Q: The target is large ribosomal subunit protein bL9 from a Chloroflexota bacterium.

Target sequence: MKVILTQDIKGTGKAGEVKDVADGYARNFLIPRKLAVVATAGALKGVEQRQTAESKRVASEETVARALADRIGAEPVVMTAKVGDQGRLYGSITSGDIAEALTRRLHEPIDKRRIELPDPIRQLGSFEVPIRLHRNVSATLTVDVRAEA

Starting nanobody, numbered sequentially along the chain: QVQLVESGGGSVQAGGSLRLSCAASGYTSSIRVLGWFRQAPGKEREGVAALNVKFGSTYYADSVKGRFTVSLDNAKNTVYLQMNSLKPEDTALYYCAATVRRWSPALQVESYDYWGQGTQVTVSA

Computed backbone of the complex, before any changes:
């Protein structure tokens, strides 16, 4: 009999999969324990509709994220700081500082945890920093650190 | 591979001006930052000025800010260093450098992958 699994089951399948299993296994184990439901024509149509809706939603989110990635990559974020000898900053520039500056530029909140800054920036220069926007979309931000006038 | 050739060095009296040129050739599309460095006798090589190729951002050592200007002619793949109000302390062998790295502290020698042979600048009192 065909069933739709409601959770991952080792040796049988993953949550949301349609599986053809032994009738006794389905009726006496999976269904009574709410580990699966009978894959009726209505249930299968419901699964298909949810999968289609999910695919459309993910594609729309990805499109929005790619547009944001283009905006982020189009211009540098200019950061100014007090410097000592050889362009070394007295302090540092953190992912929080970058997120704040980027949020102001875009008028859209950017979570600092999305900014893949390997170390705080401590020198003048040009730093390409990845920003995760979506599962399959990253932007590259140029952080342009200059001395205060 | 990237090759860098400096020119424009020479002798000048204090208060004078010089313009250095650095012609880049080879795989120049990979260059992210072009920099100028200098080394005076008995001293370590130090960053003077640099320019981000894509966005045109410029960076200067504090000792040359307001006196030196870095610029780029993309059509000729040539970076310039305009040196005004020269002082005897500016006497050094001047090097052009290029980096292809995404993480580029602009004035740090260690950030740069390619180097020219240098051009001498001498400023007399």
């Amino acid at each position: 009999m065909k069933v739709i699994l409601t959770q991952d089951i080792k040796g049988t399948g993953k949550a949301g999969e349609v599986k053809d299993v032994a009738d006794g296994y389905a009726r006496n184990f999976l269904i009574p324990r709410k580990l699966a439901v009978v894959a009726t024509a209505g249930a299968l149509k419901g699964v298909e509709q949810r999968q289609t809706a999910e695919s459309k939603r993910v594609a729309s989110e990805e499109t929005v994220a790619r547009a944001l990635a283009d905006r982020i990559g189009a211009e540098p974020v200019v950061m100014t700081a007090k410097v000592g000898d050889q362009g070394r900053l007295y302090g540092s520039i953190t992912s929080g500082d970058i997120a704040e500056a980027l949020t102001r530029r875009l008028h859209e909140p950017i979570d600092k945890r999305r900014i893949e800054l390997p170390d705080p920036i401590r020198q003048l220069g040009s730093f390409e920093v990845p920003i995760r926007l979506h599962r399959n979309v990253s932007a590259t931000l140029t952080v342009d650190v200059r001395a205060e006038a | 591979q990237v090759q860098l050739v400096e020119s424009g060095g020479g002798s000048v009296q204090a208060g004078g001006s010089l313009r250095l040129s650095c012609a880049a050739s080879g795989y120049t599309s990979s260059i992210r930052v072009l920099g100028w460095f200098r080394q005076a006798p008995g001293k370590e090589r130090e960053g003077v000025a640099a320019l981000n190729v894509k966005f045109g951002s410029t960076y200067y050592a504090d000792s040359v800010k307001g006196r030196f200007t870095v610029s780029l002619d993309n059509a000729k793949n040539t970076v310039y260093l305009q040196m005004n109000s020269l002082k005897p302390e500016d006497t050094a062998l001047y090097y052009c450098a290029a980096t292809v790295r995404r993480w580029s502290p602009a004035l740090q020698v260690e950030s740069y992958d390619y180097w020219g042979q240098g051009t001498q600048v001498t400023v007399s009192a």

A: All the structures and binding outcomes discussed here are computed predictions, not measurements.

Q: Is the binder's Phe55→Arg variant predicted to bind less well than the starting design, our first baseline?

A: Yes, far less well. Phe55, in CDR2, rests against the target's Glu75, Pro76 and Thr142, and with arginine there the binder has no reliable placement. Although arginine could in principle pair with Glu75, this patch seems to need a nonpolar surface more than a complementary charge.

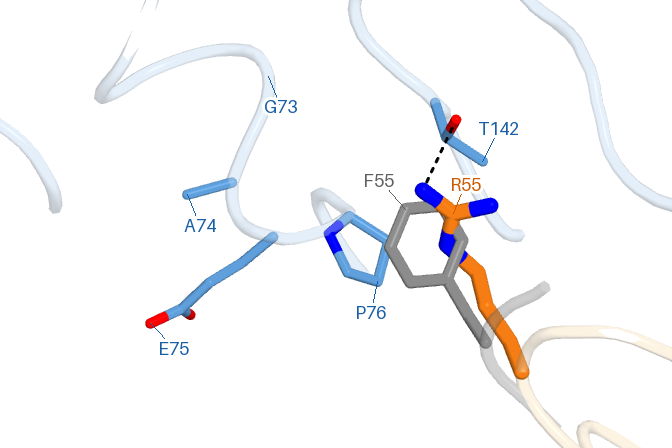
Phe55→Arg, with the old side chain in gray, the new one in orange, and target residues including Glu75, Pro76 and Thr142 in blue. In every panel, a dashed line is a polar contact in that particular model; the text goes by what most predictions agree on, which may be fewer bonds.

Q: How is predicted binding affected by Arg102→Tyr?

A: Very negatively. Arg102, in CDR3, lies against the target's Glu128, and their backbones share a hydrogen bond. The variant yields no dependable complex. Tyrosine has the same backbone groups, so the likely problem is exchanging a flexible, positive side chain for a rigid ring beside an acidic residue.

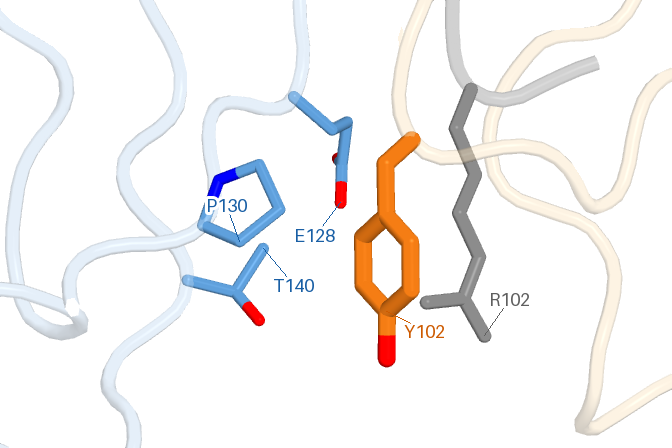
Arg102→Tyr beside target Glu128, Pro130 and Thr140.

Q: Does the Tyr59→Leu variant retain less predicted affinity than the baseline?

A: Yes, much less. Tyr59 in CDR2 covers target Gly125, Asp144, Val145 and Arg146, and hydrogen-bonds to Asp144 and the Gly125 backbone. Leucine offers neither a broad ring nor a polar group, which may be why no convincing bound structure emerges.

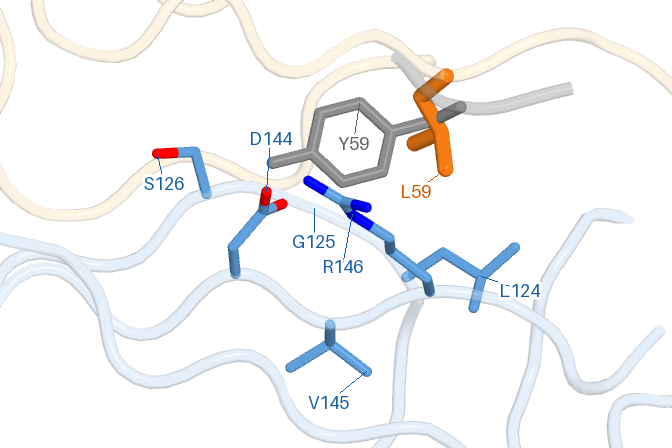
Tyr59→Leu with target Gly125, Asp144, Val145 and Arg146.

Q: Does Gln108→Leu leave computed binding unchanged?

A: No, it goes up, and this variant becomes the baseline. Gln108 in CDR3 touches target Gln123 and hydrogen-bonds to the backbone of target Gln86. Leucine keeps the first contact and gives up the bond, so the contacts alone don't explain the gain. Perhaps leucine is simply cheaper to remove from water.

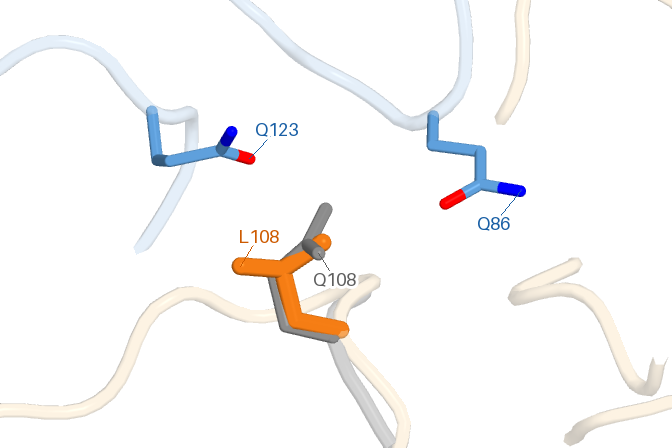
Gln108→Leu near target Gln86 and Gln123.

Q: Is Ser57→Lys/Trp103→Tyr expected to bind less well than this baseline?

A: Yes, far less well. In the baseline, Ser57 hydrogen-bonds to target Asp144 and Arg146, while Trp103 in CDR3 sits on a hydrophobic patch formed by target Leu117, Pro118, Ile121 and Phe127. The variant cannot be placed with confidence. Lysine might crowd its site and tyrosine might cover too little, but this pair cannot separate those effects.

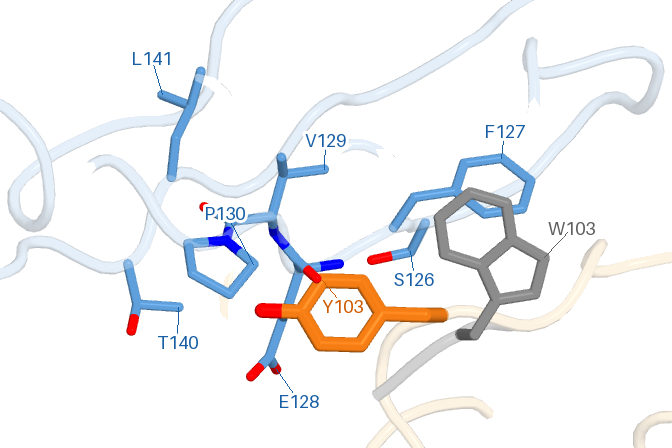
Trp103→Tyr, overlaid on the baseline pose, with target Phe127, Glu128 and Val129.

Q: How does Phe55→Ile/Trp103→Tyr affect modelled binding?

A: It doesn't, really, so the baseline stays. Ile55 keeps target Pro76 and Thr142 and trades Glu75 for Asp144, while Tyr103 reaches only target Leu117 and Phe127. Elsewhere, the binder's Arg32 stops packing against target Glu128, and its Tyr59 against target Asp144. Since Tyr103 is tolerated here, Lys57 becomes the likelier cause of the previous loss.

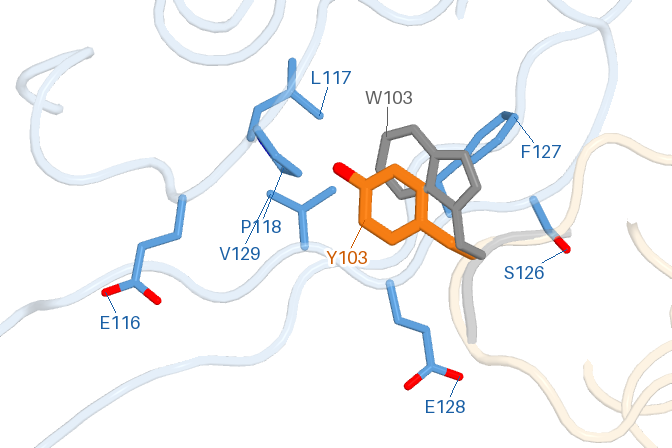
Trp103→Tyr with target Leu117, Pro118 and Phe127.

Q: Does Phe55→Trp/Ser104→Val retain less predicted affinity than the baseline?

A: No, it holds more, and both edits join Leu108 in the baseline. Trp55 keeps the contacts with target Glu75, Pro76 and Thr142, extends to Ala74 and adds a hydrogen bond to Thr142. Val104 in CDR3 preserves serine's backbone bond to target Ser126, while the binder's Ser57 loses its bond to target Arg146. The larger ring may help, and so may valine's preference for an extended backbone, but neither edit is tested alone.

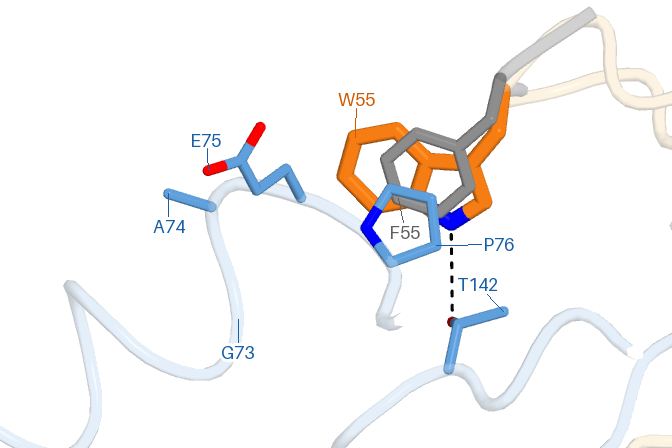
Phe55→Trp with target Ala74, Glu75, Pro76 and Thr142.

Q: Does Trp103→Phe leave predicted binding unchanged?

A: Yes, essentially, and the baseline keeps tryptophan. Phenylalanine still meets target Leu117 and Phe127 but no longer reaches Pro118 or Ile121, just as with tyrosine. An aromatic ring over those first two residues appears to be enough.

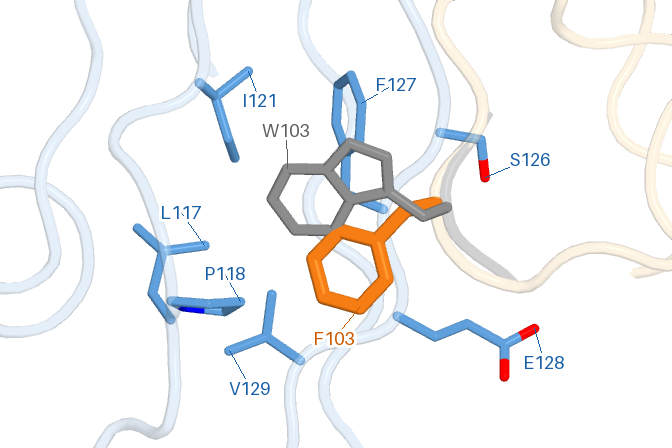
Trp103→Phe with target Leu117, Pro118, Ile121 and Phe127.

Q: Is Ser57→Ala/Ala106→Gly predicted to bind less well than the baseline?

A: Yes, less well. Without the hydroxyl, Ala57 loses the hydrogen bond to target Asp144 and only grazes that residue and Arg146. Gly106 in CDR3 keeps alanine's backbone bond to target Leu124, though glycine may make the loop floppier. Either change, or both, could be responsible.

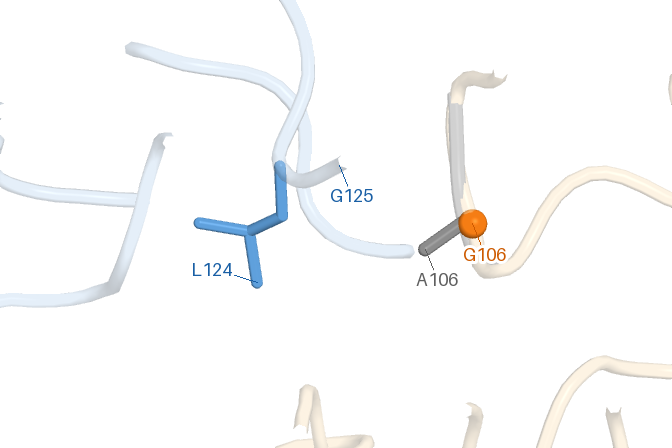
Ala106→Gly beside target Leu124 and Gly125.

Q: How is computed binding affected by Ala106→Arg?

A: Negatively, by a wide margin. Ala106 pairs its backbone with that of target Leu124, and with arginine the binder finds no clear position. Such a close approach of two main chains probably leaves little room for a long, charged side chain.

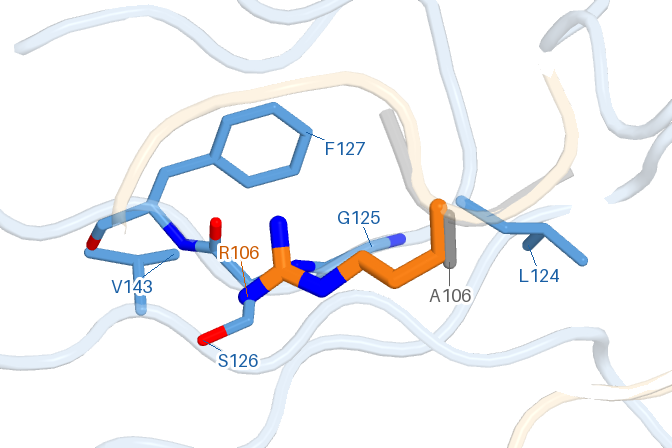
Ala106→Arg, overlaid on the baseline pose, with target Leu124, Gly125 and Ser126.

Q: Does the Val104→Asp variant retain less modelled affinity?

A: Yes, far less. Val104 bonds backbone to backbone with Ser126 in a target strand, and the variant gives no trustworthy complex. Serine and valine both support that pairing, so aspartate's charge is a plausible culprit: it is costly to bury, and the same strand carries the target's acidic Glu128.

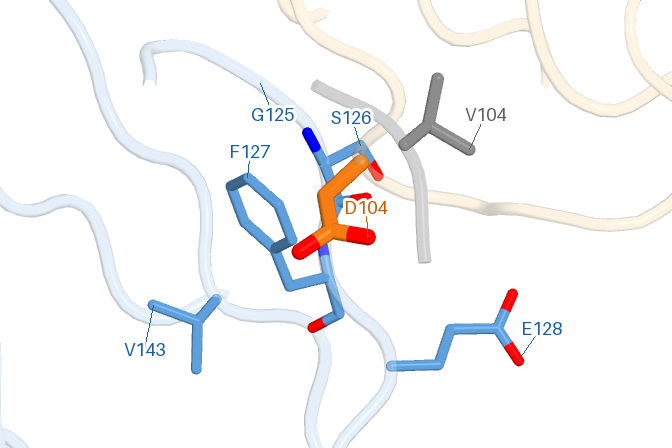
Val104→Asp, overlaid on the baseline pose, with target Ser126, Phe127 and Glu128.

Q: Does Tyr59→Trp leave expected binding unchanged?

A: Yes, about unchanged, so tyrosine stays. Tryptophan gives up the hydrogen bonds to target Gly125 and Asp144 but makes one to the Val145 backbone, and spreads across Leu124, Gly125, Ser126, Asp144 and Arg146. The binder's Ser57 also gains packing against target Asp144. A different ring with a hydrogen-bond donor apparently does an equivalent job.

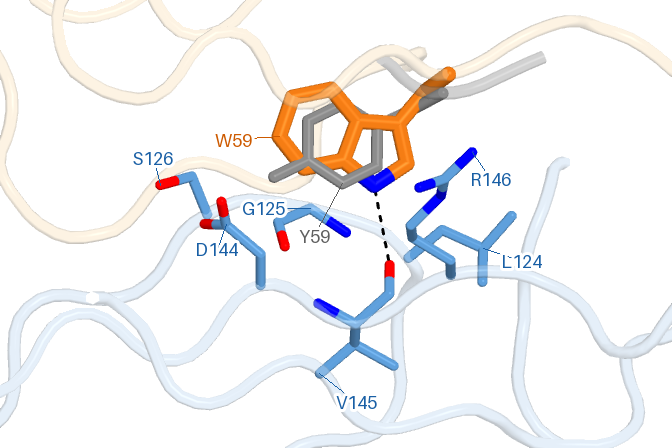
Tyr59→Trp with target Gly125, Asp144, Val145 and Arg146.

Q: Is the Ser57→Arg variant predicted to bind less well?

A: Yes, much less well. Ser57 in CDR2 hydrogen-bonds to target Asp144, and arginine leaves the binding arrangement uncertain. A salt bridge might look attractive, but arginine is probably too long for a gap that serine spans, and target Arg146 could repel it. This fits the earlier suspicion about lysine.

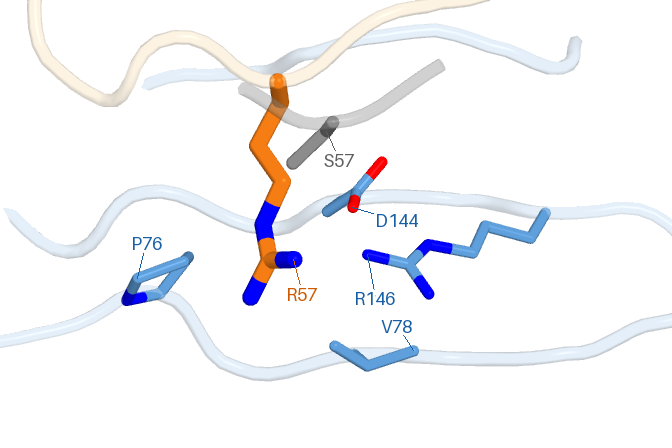
Ser57→Arg with target Pro76, Asp144 and Arg146.

Q: What does Val33→Ala/Leu107→Trp do to predicted binding?

A: It lowers it sharply. Val33 in CDR1 only brushes target Ser126, while Leu107 in CDR3 leans on target Gln86. With both edits, no reliable docking emerges. Tryptophan may be too bulky, or alanine may remove support for the binder's loops, and the pair leaves that open.

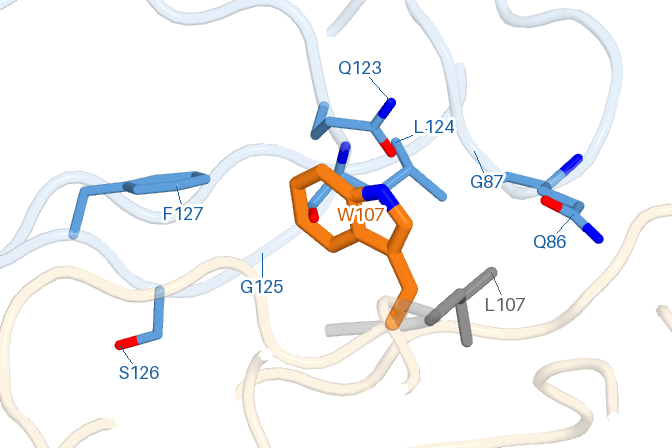
Leu107→Trp, overlaid on the baseline pose, with target Gln86, Gly87 and Gln123.

Q: Does Tyr59→Arg retain less computed affinity than the baseline?

A: Yes, far less. The baseline's Tyr59 lies across target Gly125, Asp144 and Val145 and hydrogen-bonds to the first two, whereas the variant has no well-defined bound position. Arginine can donate hydrogen bonds and leucine is hydrophobic, yet only tryptophan substitutes successfully, which points to a need for an aromatic face.

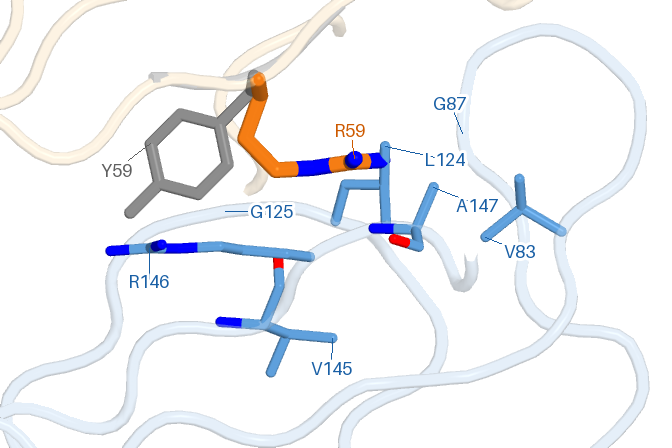
Tyr59→Arg, overlaid on the baseline pose, with target Gly125, Val145 and Arg146.

Q: Does Ala106→Leu leave modelled binding unchanged?

A: No, it drops steeply. Alanine allows the backbone bond to target Leu124, but leucine gives no credible complex. Because a neutral side chain fares as badly as arginine, size is the likelier limit here.

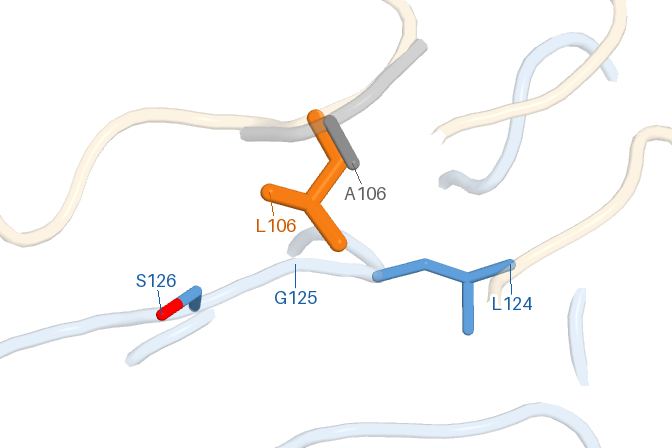
Ala106→Leu, overlaid on the baseline pose, with target Leu124, Gly125 and Ser126.

Q: Is Pro105→Leu expected to bind less well than the baseline?

A: Yes, far less well. Pro105 nestles against target Gln123 and Phe127, between two CDR3 residues that bond to the target's backbone. With leucine, the binder's placement is uncertain. Proline's ring probably holds the loop in shape as well as supplying contact.

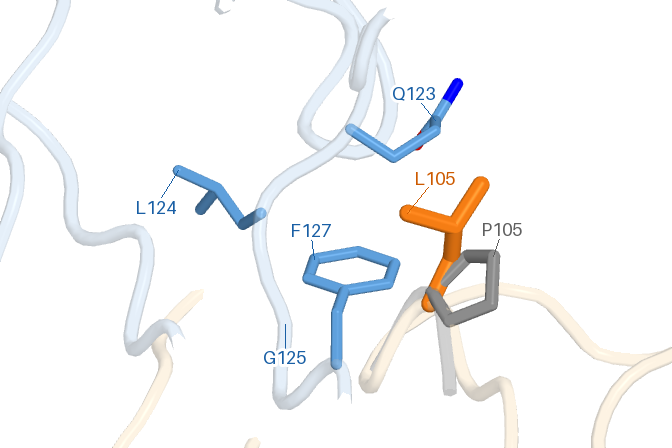
Pro105→Leu, overlaid on the baseline pose, with target Gln123 and Phe127.

Q: Which design comes out best overall?

A: The one carrying Phe55→Trp/Ser104→Val/Gln108→Leu. It is predicted to bind far better than the starting nanobody, and its interface is modelled with confidence.

Final sequence: QVQLVESGGGSVQAGGSLRLSCAASGYTSSIRVLGWFRQAPGKEREGVAALNVKWGSTYYADSVKGRFTVSLDNAKNTVYLQMNSLKPEDTALYYCAATVRRWVPALLVESYDYWGQGTQVTVSA

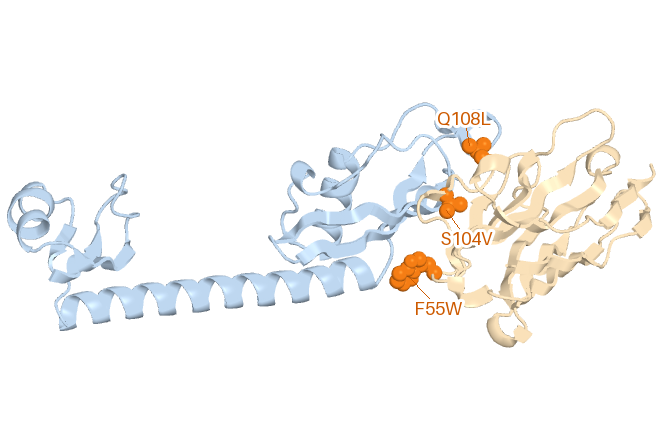
The whole final complex, with the target in pale blue, the binder in pale orange, and the side chains that differ from the start as orange spheres.

Q: What does this target want from a binder?

A: The predictions favor a CDR3 whose backbone pairs with the target's, joining binder positions 102, 104 and 106 to target Glu128, Ser126 and Leu124. That stretch does best with arginine at 102, which also forms a salt bridge to target Glu128 in the final design, an uncharged residue such as valine at 104, proline at 105 and alanine at 106. Position 103 accepts different aromatic rings against target Leu117 and Phe127, and leucine is preferred to glutamine at 108.

In CDR2, they favor a large hydrophobic side chain at 55 over target Pro76, a small hydrogen-bonding serine at 57 facing target Asp144, and tyrosine or tryptophan at 59 over target Gly125. They disfavor long, positive side chains at those three positions, even with acidic target residues nearby, along with aspartate at 104 and bulk at 106.